A methionine, flanked by others on one helix, stands out in this site on the target, a Bacteroidota sensor of an ECF-type sigma factor. Around it, a hydrophobic patch is bordered by many charged side chains. All structures and binding effects described here were computed, not measured.

Target sequence: MKKTLIFGLLLSTAAVIAQPKMGDRAELEKKKEKIEAIKMAYLTDELEFTVAESQAFWPVYNELQNKEQELREQQRTSLKKLSGDEPSGKEVEKMLYSFADTHIAIEELRKSYLDDFIEVIGAKKTAQLLRAEKEFGRRMMERMTGTDRPRDRGHGPGPNGGRPMR

Starting design, a 75-residue minibinder: DDEDDEIEKYMKLLKILVRLIKFYKRKIKEGGGSDESVEILEALEDRFVYFGERVFQYFGINFDADDAFEYLKEL

In silico complex, binder last:
């Protein structure tokens, strides 16, 4: 039931992108803030955080997320310097190693935070966090592509009438 | 600023890529696929993962390439 309500909110926020009431950049920033709030609500509900756990968890989680974002931005900036309409073989090679290096750095960063998460929410909820993040990402991917909205399996079959063939 | 403009383009591109991926998957499944069609499908899937990661990064959503490929399989 709680997962259902949170994903229902995700469906509602998909319409925010089309709102013409703000400038394009302000609209993107508002969508970003809304998605962040939805993720916070989803994780809090999915992991059944107590008040104490929530107060200790979010500063740690947000710090990690900011550091991950910095690493990915550094990669993105480096790749812009190499990109053209048609990159050379050497440029493609550099892109391959850059992706691998950034992936390794992010996994090392995540590993370095495991003790902090275990301290504030315990090992079982830390494992649940990892699974919940993957599930949230997967569901967001489905919603962002607009391919289907029948329901998650917990809702039961809704009317998908009028859905054309692919 | 440039990132914001690129993100909007990437979001539109993701929707286009899904439509193309579905088309080539159907073409291959119906026995009309060639080696070229399989290569095109794989390239489209790689592009989807690449741009999907950038969109997720912008919105602060954790991205996992294996999860993206699982999603694409289920299309």
């Amino acid at each position: 039931m709680k997962k259902t309500l949170i994903f229902g909110l995700l469906l509602s926020t998909a319409a925010v992108i089309a709102q013409p009431k703000m400038g394009d950049r302000a609209e993107l920033e508002k969508k970003k803030e809304k998605i962040e709030a939805i993720k916070m609500a989803y994780l809090t509900d999915e992991l059944e955080f107590t008040v104490a756990e929530s107060q200790a968890f979010w500063p740690v989680y947000n710090e990690l997320q900011n550091k991950e974002q910095e690493l990915r931005e550094q990669q993105r900036t480096s790749l812009k310097k190499l990109s053209g309409d048609e990159p050379s073989g050497k440029e493609v090679e550099k892109m391959l190693y850059s992706f691998a290096d950034t992936h390794i750095a992010i996994e090392e960063l995540r590993k370095s935070y495991l003790d902090d998460f275990i301290e504030v929410i315990g090992a079982k909820k830390t494992a649940q966090l990892l699974r919940a993040e993957k599930e949230f990402g997967r569901r967001m991917m489905e919603r962002m592509t607009g391919t289907d909205r029948p329901r998650d399996r917990g809702h039961g079959p809704g009317p998908n009438g009028g859905r054309p063939m692919r | 600023d440039d990132e914001d403009d690129e993100i909007e383009k990437y979001m539109k591109l993701l929707k286009i890529l899904v439509r193309l991926i579905k088309f080539y998957k159907r073409k291959i499944k119906e026995g009309g696929g060639s080696d070229e069609s399989v290569e095109i499908l794989e390239a489209l899937e790689d592009r989807f993962v690449y741009f999907g990661e950038r969109v997720f990064q912008y919105f602060g959503i954790n991205f996992d390439a294996d999860d993206a490929f699982e999603y694409l399989k289920e299309l």

That methionine is target M141, which initially touched binder F48, F56, F63, A68 and Y71. Each mutant was built on, and compared with, the best design so far, called the working design. All substitutions are in the binder.

## Mutant 1

R54H, in helix 2, left predicted binding about the same. Histidine removed a like-charge pairing with target R76 but found no stable partner, and the binder shifted, trading contacts elsewhere. The starting design stayed.

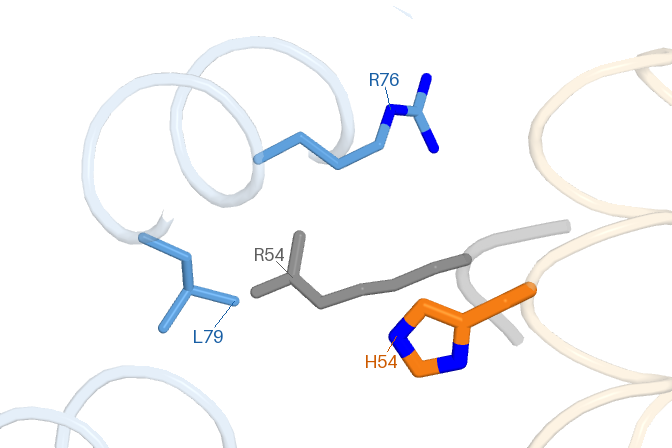
R54H near target R76 and L79, with the old side chain gray, the new one orange and target residues blue. In every panel, a dashed line is a polar contact in that particular model; the discussion ignores those that don't recur across predictions.

## Mutant 2

N62R gave a far better predicted binder and became the working design. In the loop after helix 2, asparagine had hydrogen-bonded to target R110; arginine lay against it despite their shared charge. The binder also shifted, and its Q57 exchanged a hydrogen bond to target R76 for a backbone one with Q69. These contacts do not readily explain so large a gain.

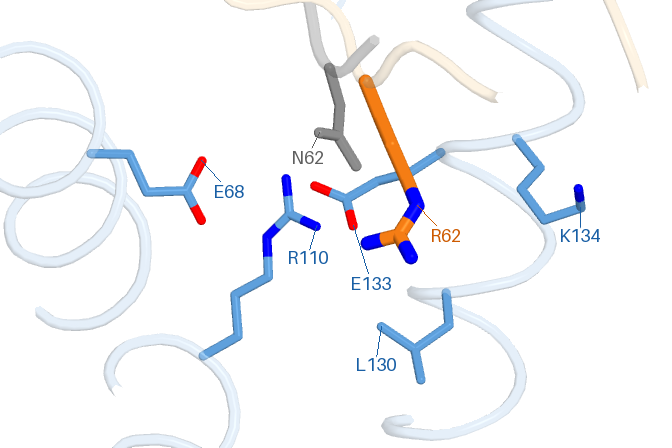
N62R among target E68, R110, L130, E133 and K134.

## Mutant 3

With E8N, F59Y and A68D, the design was a far poorer predicted binder and was dropped. It could not be placed reliably on the target. E8 had only grazed the surface, but F59 had nestled among target L28, K31, K32, I35 and M144, and A68 against M141. Adding a hydroxyl or a charge at these largely nonpolar contacts may have been costly.

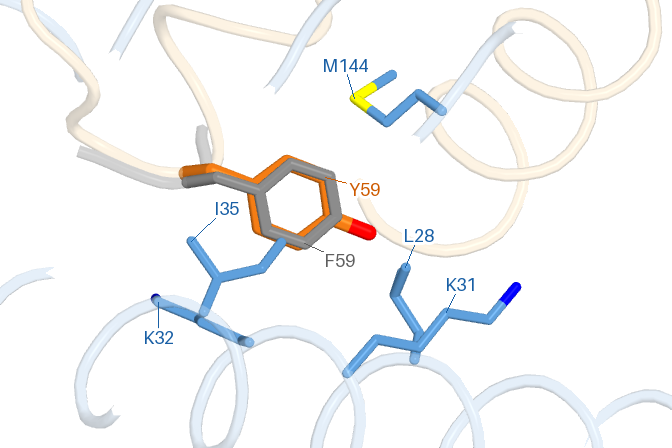
F59Y with target L28, K31, K32, I35 and M144.

## Mutant 4

F63P made a far poorer predicted binder and was discarded. The loop phenylalanine had rested on target M141, whereas proline touched R72, and binder F59 lost target L28. Removing the aromatic ring and constraining the backbone probably both hurt.

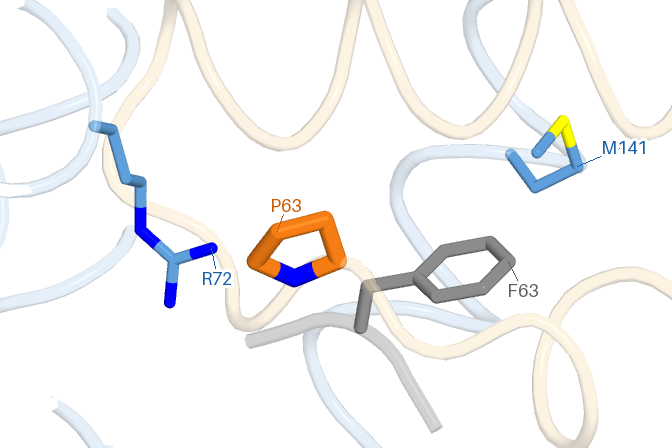
F63P with target R72 and M141.

## Mutant 5

A better predicted binder came from R19A, F56M and Y71F, and all were kept. Position 19 had no lasting contact either way. In helix 2, flexible M56 retained the phenylalanine's partners, target G137, M140, M141 and M144. In helix 3, F71 kept target M141 and E142 but lost the tyrosine's hydrogen bond to T145. The contacts leave the gain unexplained.

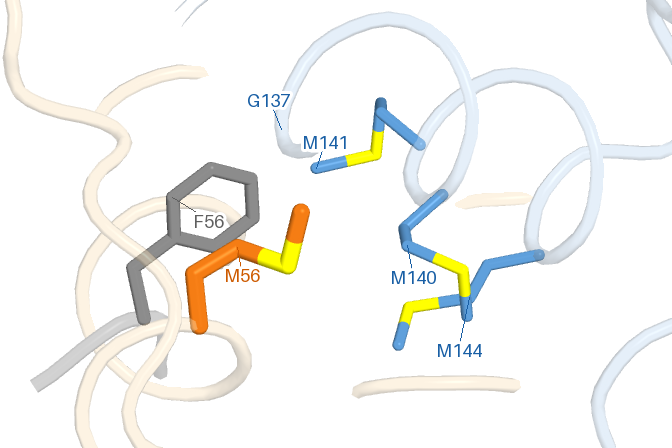
F56M against target G137, M140, M141 and M144.

## Mutant 6

K12R, K29R and Q57H produced neither a better nor a poorer predicted binder. H57, in helix 2, stayed against target R72 and added hydrogen bonds to it and, through the backbone, to Q69. R12 lost the lysine's contact with target I17, perhaps offsetting this, while position 29 remained unengaged. None was adopted.

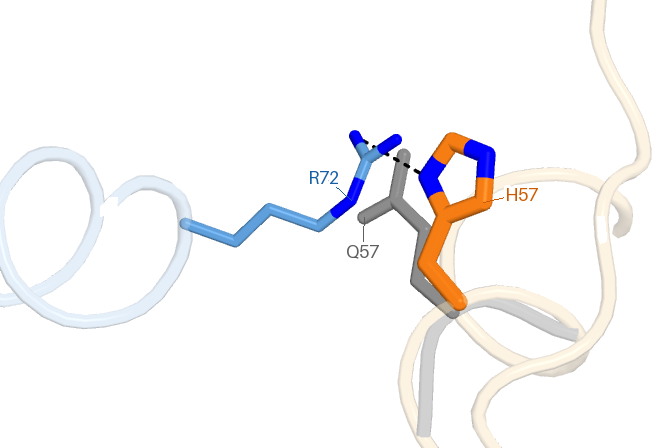
Q57H beside target R72.

## Mutant 7

K9R, K12R and L20Q, all in helix 1, made little difference to predicted binding. R9 reached target I17 as position 12 loosened from it, and Q20 gave up the leucine's contact with target L10. The exchanges may have balanced, and the working design stood.

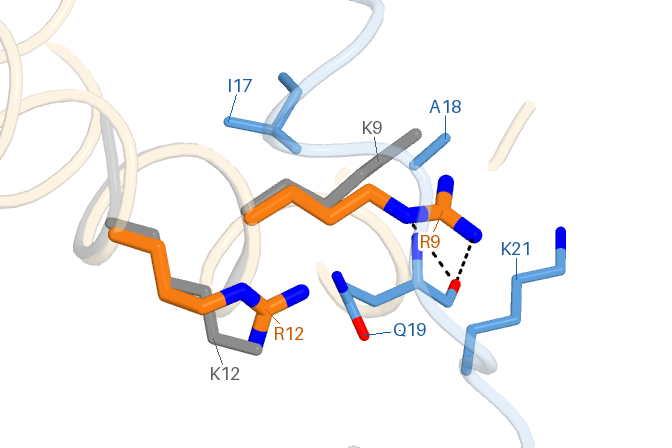
K12R and K9R near target I17, A18, Q19 and K21.

## Mutant 8

D4Q, L20Q and Q57H yielded a better predicted binder, the new working design. In helix 1, the longer, neutral Q4 settled against target R25 and L28, which aspartate had only brushed. Q20 again lost target L10, and H57 again hydrogen-bonded to R72. Both had appeared in neutral mutants, which points toward D4Q, although it was never tested alone.

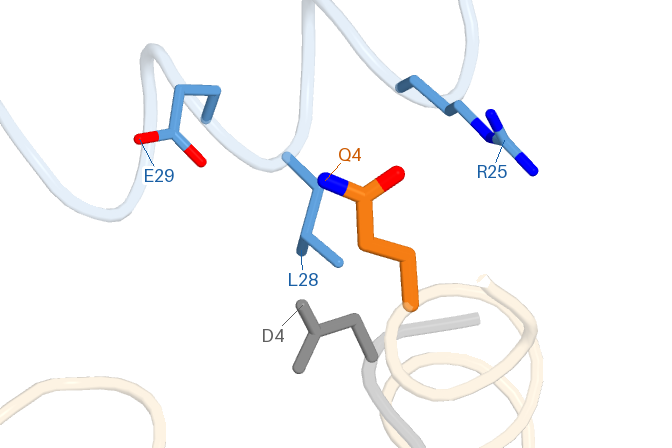
D4Q with target R25, L28 and E29.

## Mutant 9

E8I was a better predicted binder and was carried forward. The helix 1 glutamate had touched target L28 while sitting near the like-charged D24. Isoleucine fitted against P20, D24, R25 and L28, probably helping both by removing repulsion and by covering nonpolar surface.

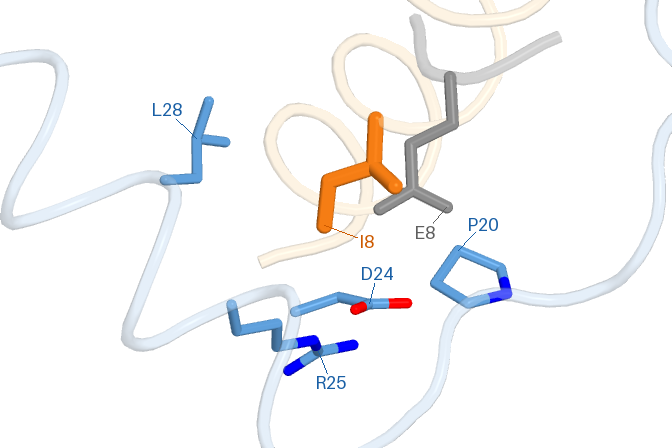
E8I among target P20, D24, R25 and L28.

## Mutant 10

Combining D2E, F63L and D67R gave a far poorer predicted binder, which was set aside. E2 preserved a salt bridge to target K80. However, L63 scarcely reached M141 where phenylalanine had covered both it and G137, and R67 forfeited helix 3's salt bridge to target K134. The binder shifted, and either loss could have contributed.

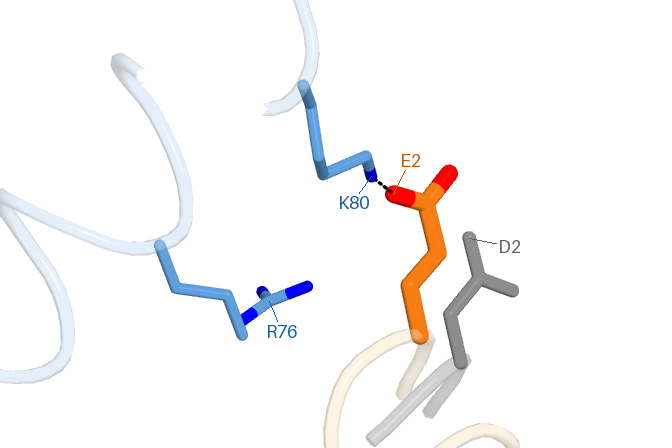
D2E near target R76 and K80.

## Mutant 11

F51M was an equally good predicted binder and was not retained. Neither side chain at this helix 2 position held a consistent target contact, which may explain the tolerance.

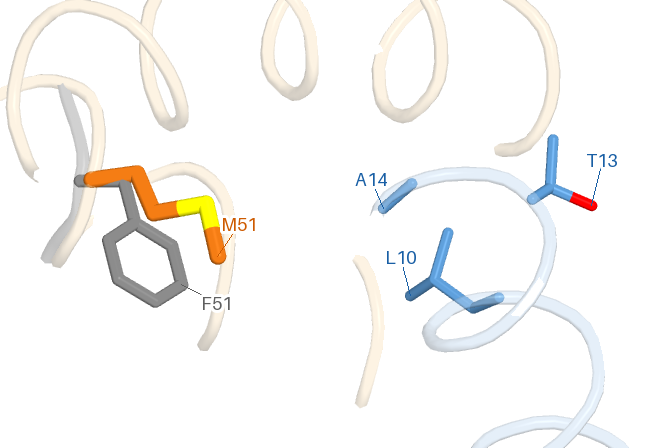
F51M with target L10, T13 and A14.

## Mutant 12

K9D, G52P and R62H resulted in a far poorer predicted binder and were rejected. D9 lost the lysine's contact with target I17. P52 pressed closer to M141 than glycine had, but proline tends to distort a helix. R62 had by now formed a salt bridge with target E133; histidine still touched E133 and hydrogen-bonded to R110, but lacked that bridge. The blame cannot be apportioned.

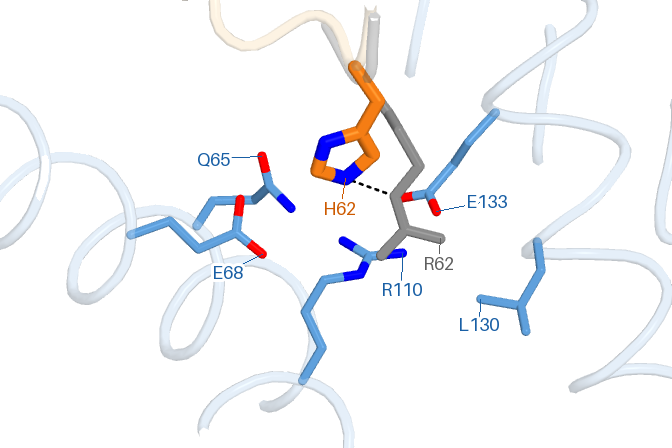
R62H among target Q65, E68, R110, L130 and E133.

## Mutant 13

L13F, F51R and Y58D together made a poorer predicted binder and were not kept. F13 added target A14 to the leucine's contact with I17, and position 51 stayed unengaged. In helix 2, Y58 had lain across target L28 and K32, while aspartate offered only a salt bridge to K32. The charge pair may not have compensated for the missing ring.

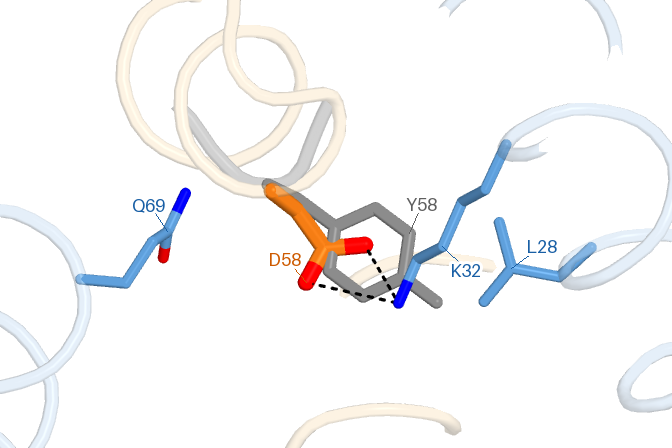
Y58D with target L28, K32 and Q69.

## Mutant 14

The mutant carrying D5S, K22R and F63L was a poorer predicted binder, so the working design remained. S5 reduced a salt bridge with target R25 to a hydrogen bond and lost P20. Position 22 still only skimmed target T147. L63 kept M141 but lost G137, again suggesting that leucine is too small here, though F63L was never isolated.

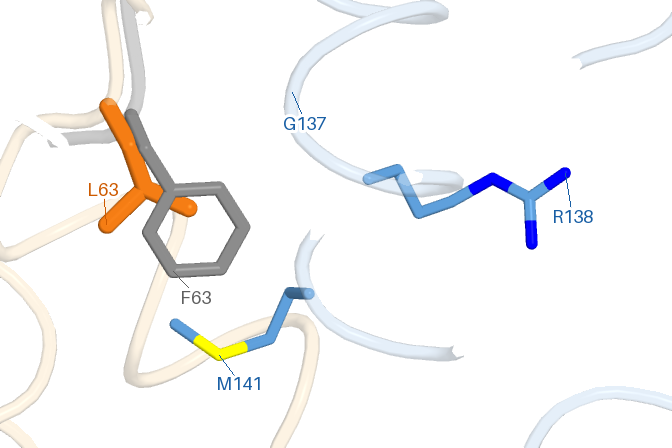
F63L with target G137, R138 and M141.

## Mutant 15

Predicted binding held level with Q4K, L13V and R47H, which were not adopted. K4 kept target L28, added R25 and turned a hydrogen bond with E29 into a salt bridge. V13 moved from target I17 to A14, and H47 from target L10 to F7, so these substitutions mostly exchanged one contact for another.

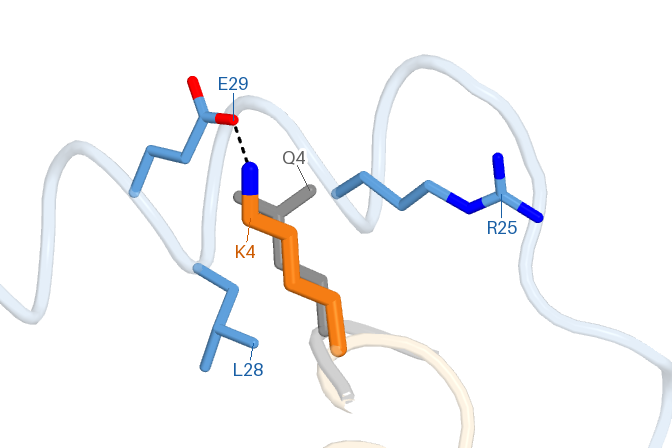
Q4K beside target R25, L28 and E29.

## What the predictions favor

Mutant 9 was the best overall, a far better predicted binder than the start, with a confidently modelled interface. It carried D4Q, E8I, R19A, L20Q, F56M, Q57H, N62R and Y71F.

Final design: DDEQDEIIKYMKLLKILVAQIKFYKRKIKEGGGSDESVEILEALEDRFVYFGERVMHYFGIRFDADDAFEFLKEL

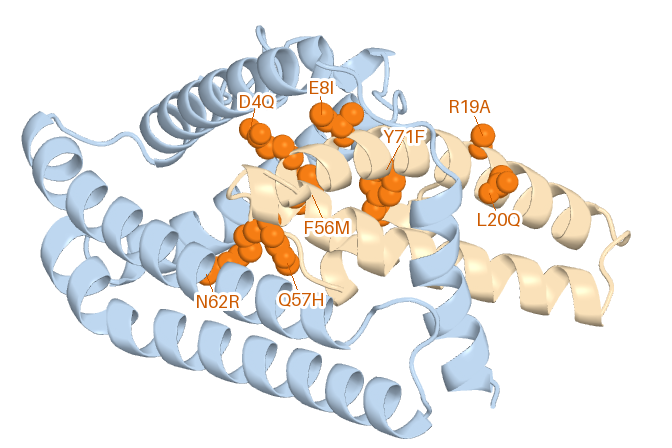
The final complex, with the target pale blue, the binder pale orange and side chains that differ from the start as orange spheres.

The predictions favored hydrophobic cover for the target's methionine-rich helix from binder M56, I61, F63 and F71, with aromatic Y58 and F59 against target L28 and K32. Single substitutions gave the clearest evidence: arginine at binder 62 beside target R110 and E133, isoleucine at 8 on target L28, and phenylalanine rather than proline at 63.

More tentatively, the models favored a long side chain at binder 4, histidine at 57 against target R72, and acidic residues at 2, 5 and 67 facing target K80, R25 and K134. Binder positions 51 and 54 tolerated change. From combined mutants, the likely things to avoid are smaller side chains at 58 or 63, added polarity at 59 or 68, and proline within helix 2.